# Side-chain changes in a nanobody modelled against a rhodanese domain-containing protein

The target was a rhodanese domain-containing protein from Syntrophotalea, possibly a single domain of the full protein.

Target sequence: MLLFVLLLGLSTSCNATGYLNQPLTNALVGSGITIVDIRTEGEWRETGVVPGSLLMTFFRLDRSYDLEGFVAELSKHVENGDDVALLCRRGNRSAKLAALLSKRGFTSITNITGGISLAEGNAVQLVAYPSVP

Starting nanobody, numbered sequentially along the chain: EVQLVESGGGTVQPGGSLRLSCEVSGTSFIPFGMGWDRQAPGKQRELVATISDTGETYYADSVKGRFAISRDKDKNTVYLEMNNLKPEDTAVYYCDVILDGSWDPDWGDSWGQGTQVTVSS

Backbone model:
């Protein structure tokens, strides 16, 4: 099953990078893939978030990151080989993380190209953050 | 497209003060944050100070306690107040969008020319 998804990625430039590239669409959201939103809390408050996504900030204000801590936390939610899609504002932060995770044994990583900025144009519904009780 | 225009540089004596400004156009919101880098002759570009969209700040150790970053969301402007300036602060100062430790392709062409700060006797 996962090899079939990787074979689809092998027909594109993502083979050279070790991850797939796909835009944010309702098809992606509805596929059952785990979407990880790596933006900041301020960004979540401004735009809202994709329903059901994991909210896990990766890049810090000083431009640093803790890859090992991020992997440890991510591994509490997904297993080796699970499909994971990474989401940020425009796809750049998530592309960097996708490359890092692919080198760390995650075999089915998708970078969400264009990030959350494509949600409106692709009619992807967002929910408020934090959600109102 | 996003445009960043730096101003406020100049020449001052050691112990002097300057205030740099960075005016942002082409967007009404910077969702991650803004910052200042600097590059002295023959040295690598270094991060000086950042401010997030929620007002959190970071300062490089070399400037902490002397520099203050702030923003005015109404004017879409970020400021760097530099006090007790030292000769080692001499550099071209660049306003910058705070990204993942690498240049965002959509923002990379938005950098201005920088503003020269010279601290000399």
């Amino acid at each position: 099953m996962l090899l079939f998804v990787l074979l689809l990625g092998l027909s594109t430039s993502c083979n050279a990078t070790g991850y797939l590239n796909q835009p944010l669409t309702n098809a992606l959201v509805g596929s059952g893939i785990t979407i990880v939103d790596i933006r900041t809390e301020g960004e979540w408050r401004e735009t809202g978030v994709v329903p059901g996504s994991l909210l896990m900030t990766f890049f810090r204000l000083d431009r640093s990151y803790d890859l090992e801590g991020f992997v440890a936390e991510l591994s509490k939610h997904v297993e080796n080989g699970d499909d994971v899609a990474l989401l940020c504002r425009r796809g750049n932060r998530s592309a960097k993380l996708a490359a890092l995770l692919s080198k760390r044994g995650f075999t089915s990583i998708t970078n969400i190209t264009g990030g959350i900025s494509l949600a409106e144009g692709n009619a992807v519904q967002l929910v408020a953050y934090p959600s109102v009780p | 497209e996003v445009q960043l225009v730096e101003s406020g540089g100049g020449t001052v004596q050691p112990g002097g003060s300057l205030r740099l400004s960075c005016e942002v156009s082409g967007t009404s919101f910077i969702p991650f944050g803004m910052g200042w880098d600097r590059q002295a002759p023959g040295k690598q570009r270094e991060l000086v100070a950042t401010i997030s969209d929620t007002g959190e700040t970071y300062y490089a150790d070399s400037v902490k306690g002397r520099f203050a970053i702030s923003r005015d969301k109404d004017k879409n402007t970020v400021y760097l107040e530099m006090n007790n300036l030292k000769p080692e602060d001499t550099a071209v100062y660049y306003c910058d969008v705070i990204l993942d430790g690498s240049w965002d392709p959509d923002w990379g062409d938005s950098w201005g020319q920088g503003t020269q700060v010279t601290v000399s006797s």

All structures and outcomes described here were computed by prediction, and none was confirmed by experiment.

## Candidate 1: F32->G

With F32->G in CDR1, the nanobody was predicted to bind more weakly than the starting design, which remained the incumbent. The phenylalanine had only grazed target T40 and E43, yet the glycine variant could not be placed reliably on the target. Such slight contacts hardly explained the result. Glycine removes the ring and frees the backbone, so the change may have loosened CDR1 itself.

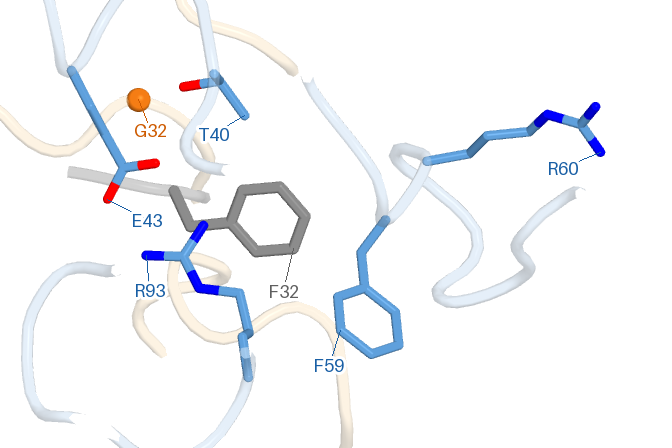
F32->G near target T40, E43, F59, R60 and R93, with the old side chain in gray, the new one in orange and target residues in blue. In every panel, a dashed line is a polar contact in that particular model; the text goes by what most predictions agree on, which may be fewer bonds.

## Candidate 2: D100->E/D104->G

Predicted binding was greatly improved by the CDR3 pair D100->E/D104->G, and this candidate became the incumbent. D100 had only brushed target N92. The glutamate lay against target R89, R90 and N92, hydrogen-bonded to the R90 backbone and formed a salt bridge with R93. D104 had lacked a steady partner, while the glycine lightly touched target R63.

The pose also shifted. Binder F32 met target R93, binder D53 formed a salt bridge with target R89, and binder T54 replaced D53 against target G42. Glutamate's extra methylene plausibly brought its charge within reach of the arginine cluster, and glycine may have let CDR3 bend differently. Because the changes came together, neither could be credited alone.

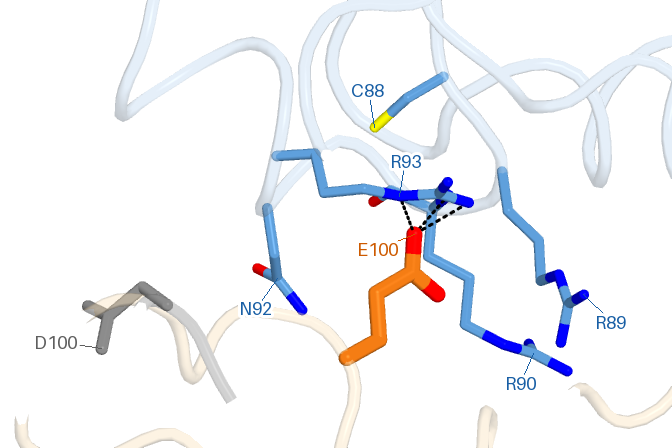
D100->E with target C88, R89, R90, N92 and R93, the old binder being laid onto the new pose.

## Candidate 3: T54->R

The CDR2 change T54->R was predicted to be severely damaging and was not kept. Threonine had nestled against G42, E43 and E46 on a target helix, and with arginine the model found no convincing arrangement of the complex. A positive charge might seem suited to these glutamates, but the site probably had too little room for so long a side chain.

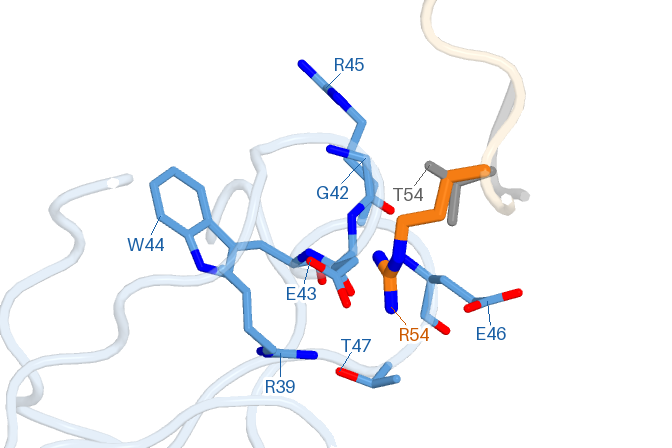
T54->R beside target G42, E43, E46 and their neighbours, with the variant laid onto the earlier design's pose.

## Candidate 4: D53->S

D53->S, also in CDR2, was predicted to weaken binding greatly, so the incumbent stood. The aspartate's salt bridge with target R89 gave way to a serine hydrogen bond with target E46, and the pose moved. Binder T54 lost contact with target E43, while binder E56 lost its hydrogen bonds to target T40 and the G42 backbone. Serine was perhaps too small to engage R89 and hold CDR2 in register.

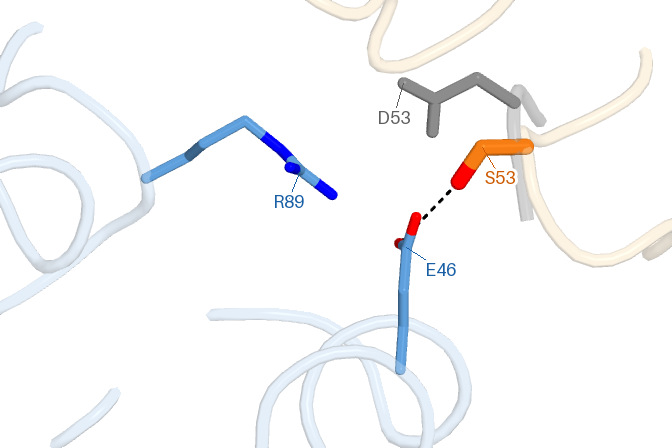
D53->S with target E46 and R89.

## Candidate 5: D53->F

The candidate carrying D53->F was predicted to bind more tightly and took over as the incumbent. In place of the salt bridge to target R89, the ring rested against both R89 and target E43. Binder E100 gained a salt bridge with R89, while binder F32 lost contact with that arginine.

An aromatic face can lie along the aliphatic stems of charged residues and interact favorably with a guanidinium group. Taken with the serine result, this suggested that position 53 needed to engage R89 but did not need a negative charge to do so.

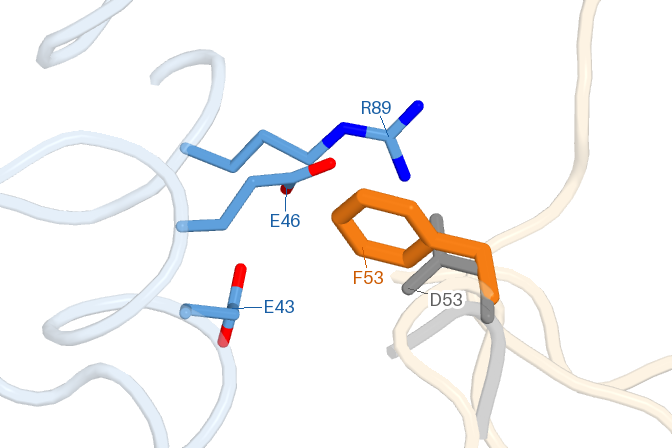
D53->F with target E43, E46 and R89.

## Candidate 6: P31->I

Predicted binding was reduced by P31->I in CDR1, and proline was retained. It had made only glancing contact with target R89, and isoleucine found no lasting partner. Further away, binder E100 lost its packing against R89 and its salt bridge with target R93, although it also escaped the like charge of target E43. Proline restricts the backbone, so its role may have been to shape CDR1 and indirectly position CDR3.

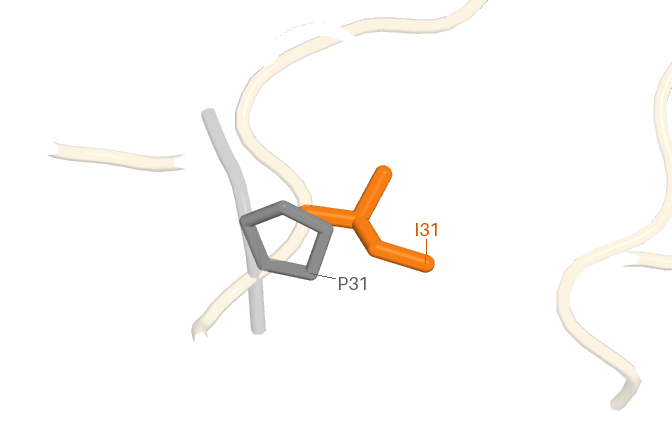
P31->I, with no target residue close enough to be drawn.

## Candidate 7: T54->A

With T54->A, predicted binding was weaker than the incumbent's, and the change was dropped. Alanine still touched target G42 but no longer reached E43 or E46, and neighbouring binder F53 also lost E43. A new salt bridge between binder K73 and target E46 evidently did not compensate. Threonine appeared to fill a space on this helix that alanine left partly empty and arginine overfilled.

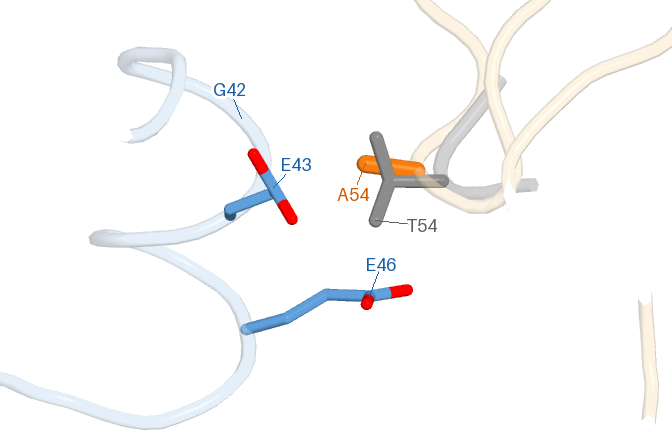
T54->A with target G42, E43 and E46.

## Candidate 8: S52->P

Introducing S52->P into CDR2 was predicted to weaken binding sharply, leaving the incumbent in place. The serine had only skimmed target L61, but the proline variant yielded no dependable pose. Proline lacks an amide hydrogen and constrains the backbone, and may have distorted the turn that presented binder F53, T54 and E56.

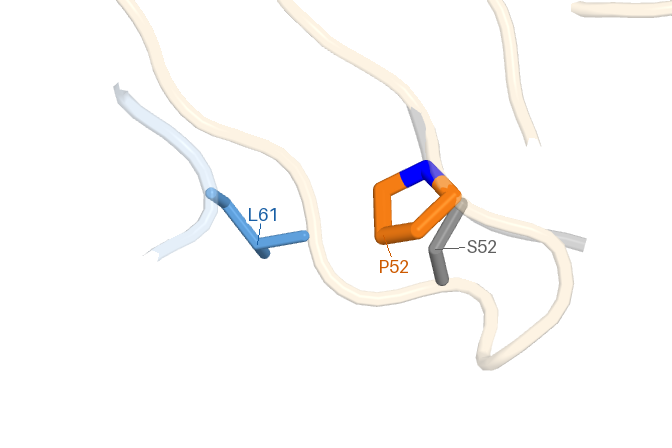
S52->P near target L61, with the variant laid onto the earlier design's pose.

## Candidate 9: I30->W

The CDR1 variant I30->W was predicted to bind far more weakly and was discarded. Both residues hydrogen-bonded to target R89 through their backbone, so the larger side chain added no contact of its own. Binder S52 settled against target L61, while binder W103 lost its hydrogen bond to the backbone of target R60. The indole may have disturbed the neighbouring loops, but these modest differences did not clearly account for so large an effect.

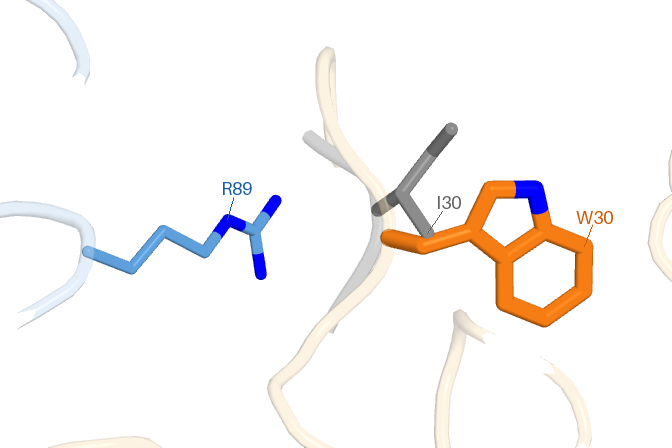
I30->W with target R89.

## Candidate 10: W107->R

W107->R in CDR3 was predicted to be advantageous and was carried forward in the new incumbent. Tryptophan had lain against target R63, and arginine kept that contact while bringing a like charge close to it. The contacts therefore did not explain the gain. Arginines can stack on one another, and binder D37 and D96, both paired with R63, may have tempered the repulsion.

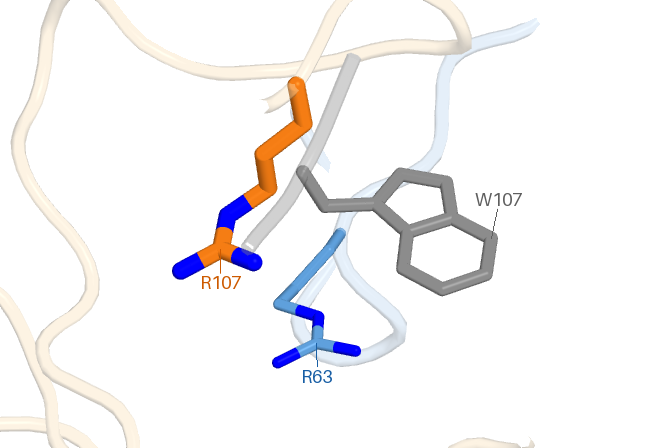
W107->R with target R63.

## Candidate 11: F29->Q/S52->W

Combining F29->Q in CDR1 with S52->W in CDR2 reduced predicted binding, and neither change was kept. F29 had grazed target R90, whereas glutamine made no steady contact. Tryptophan did more than the serine it replaced, lying against target L61 and R63 and hydrogen-bonding to the L61 backbone. Binder T50 also gained a hydrogen bond to R63.

However, binder I30 lost its backbone hydrogen bond to target R89, and binder F32 parted from target E43 and L61. The gains in CDR2 seemed to be outweighed by losses in CDR1, which either change could have caused.

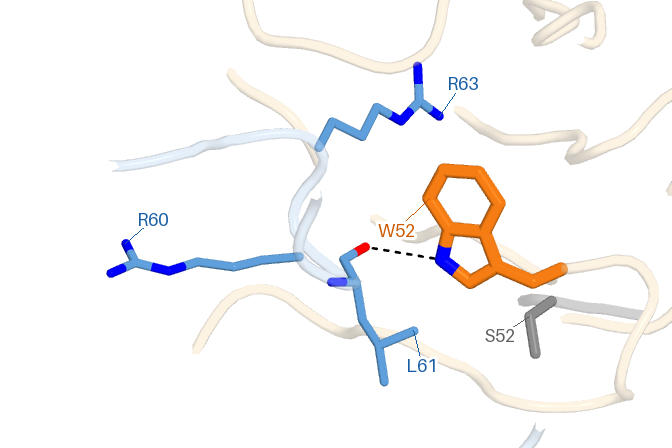
S52->W with target R60, L61 and R63.

## Candidate 12: T54->A

Applied to the incumbent that now carried R107, T54->A made predicted binding much weaker and was rejected. Alanine again kept only target G42, giving up E43 and E46. This time binder F53 lost both target E43 and R89, and no salt bridge from binder K73 appeared. These differences may explain the larger penalty, and they suggested that T54 helped to seat the adjacent ring.

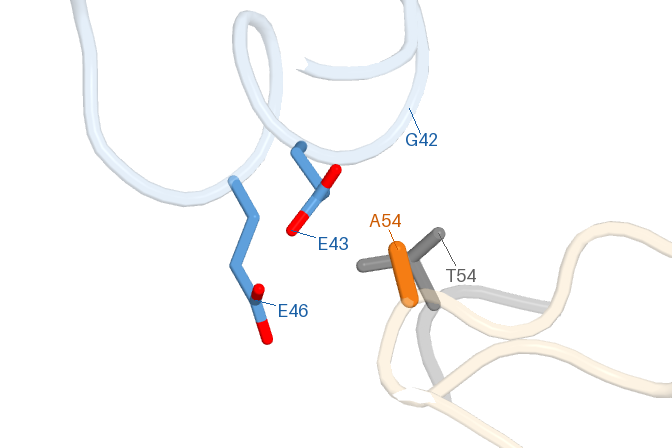
T54->A in the R107 background, with target G42, E43 and E46.

## Candidate 13: W103->G/G104->D

The CDR3 pair W103->G/G104->D was predicted to be highly damaging, and the incumbent was unchanged. W103 had lain against target F59, R63 and R93, hydrogen-bonded to the R60 backbone, and used its own backbone to bond with K96. Glycine retained none of this. At position 104, a backbone-to-backbone hydrogen bond with target R63 was exchanged for a salt bridge with target K96.

Binder L99 gained contact with target F59 and L61, and binder F53 with target E46. Meanwhile, binder F32, T54 and E56 lost their links to target R93, E43 and T40, respectively. Removing an indole that spanned the target's loop and helix was a plausible cause, but its effect could not be separated from that of restoring the aspartate.

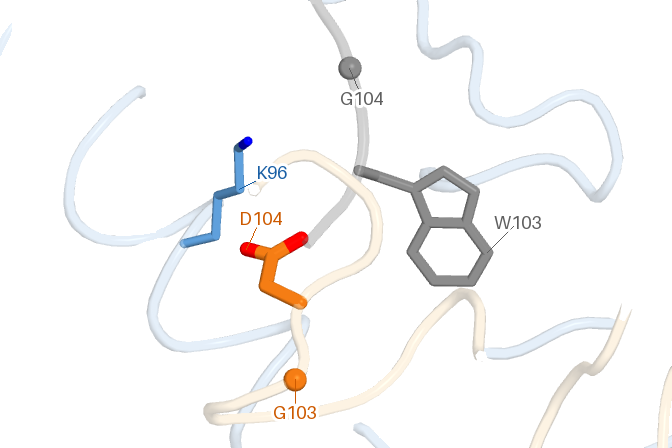
W103->G/G104->D with target K96, the old binder being laid onto the new pose.

## Candidate 14: Y58->A

Predicted binding fell steeply with Y58->A in CDR2, so tyrosine stayed. Its ring had covered L61 and D62 in a target loop, and without it no credible pose emerged. A methyl group presumably could not provide the broad surface needed to shield the leucine from water.

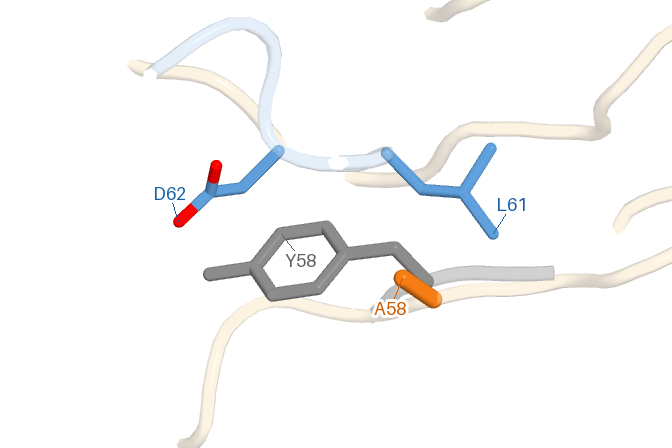
Y58->A near target L61 and D62, with the variant laid onto the earlier design's pose.

## Candidate 15: P105->I

With P105->I in CDR3, the nanobody was predicted to bind much more weakly, and the change was set aside. Proline had lightly touched target Y65, whereas isoleucine leaned against target R63. Binder I98 lost its own contact with R63, and binder E56 lost its packing against target G42 and L61, although binder S52 gained L61. The isoleucine may have displaced I98 while relaxing a turn that proline had held in shape.

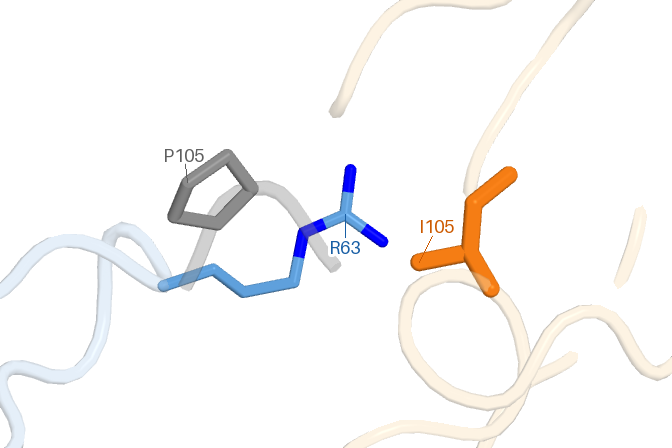
P105->I with target R63, the old binder being laid onto the new pose.

## Candidate 16: I98->V

The conservative CDR3 change I98->V was predicted to weaken binding substantially and was not adopted. Isoleucine had reached target R63, but valine, shorter by one carbon, made no steady target contact. Binder E100 gained contact with target N92, while binder E56 lost its packing against target G42. The result suggested that the fit around R63 depended closely on side-chain length.

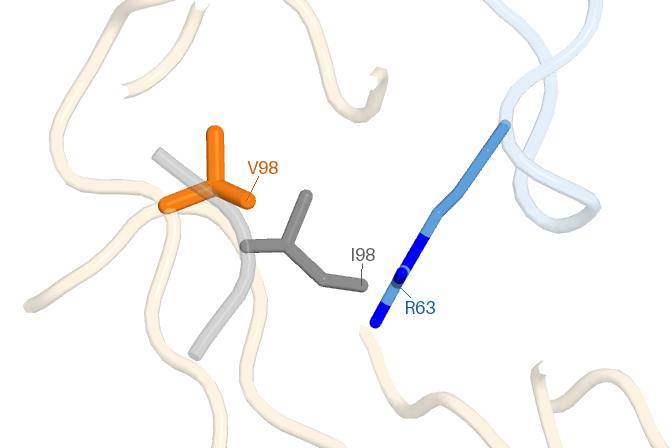
I98->V with target R63.

## The final design

The best design overall was candidate 10, which carried D53->F/D100->E/D104->G/W107->R. It was predicted to bind far more tightly than the starting nanobody, although its modelled interface was only moderately confident.

Final sequence: EVQLVESGGGTVQPGGSLRLSCEVSGTSFIPFGMGWDRQAPGKQRELVATISFTGETYYADSVKGRFAISRDKDKNTVYLEMNNLKPEDTAVYYCDVILEGSWGPDRGDSWGQGTQVTVSS

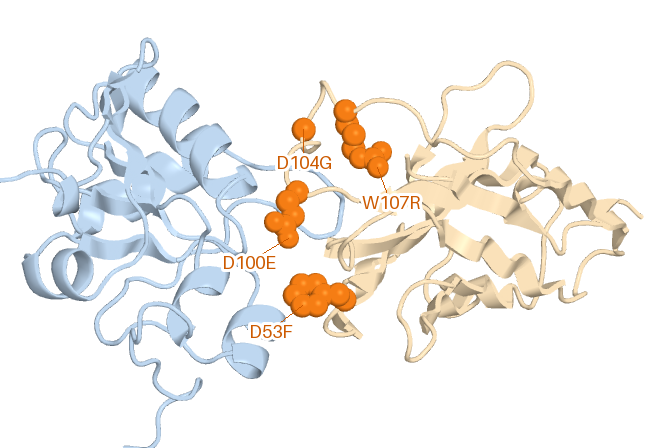
The whole final complex, with the target in pale blue, the binder in pale orange and side chains that differ from the start as orange spheres.

## What the predictions favored

On the target loop from F59 to R63, the predictions favored large hydrophobic side chains supported by acidic ones. Binder Y58 covered target L61 and D62, while binder I98 and W103 lay against target R63. That arginine also met binder L47, the G104 backbone and the carboxylates of D37 and D96, although the roles of L47, D37 and D96 were never tested. Arginine was preferred to tryptophan at binder position 107, for unclear reasons.

Around target R89 and R93, the favored arrangement was phenylalanine at binder position 53 and glutamate at 100, the latter introduced only together with G104. Binder F32 provided a further ring between target E43, L61 and R93. The helix bearing target G42, E43 and E46 was best matched by a compact threonine at binder position 54, with binder E56 hydrogen-bonding nearby.

The predictions disfavored shrinking binder F32, T54, Y58 or I98, placing serine at 53, and adding bulk as in I30->W or T54->R. They also disfavored replacing P31 or P105 with isoleucine, or introducing proline at 52, probably because loop shape mattered even where direct contact was slight. New salt bridges and hydrogen bonds did not rescue predicted binding in candidates that gave up established packing.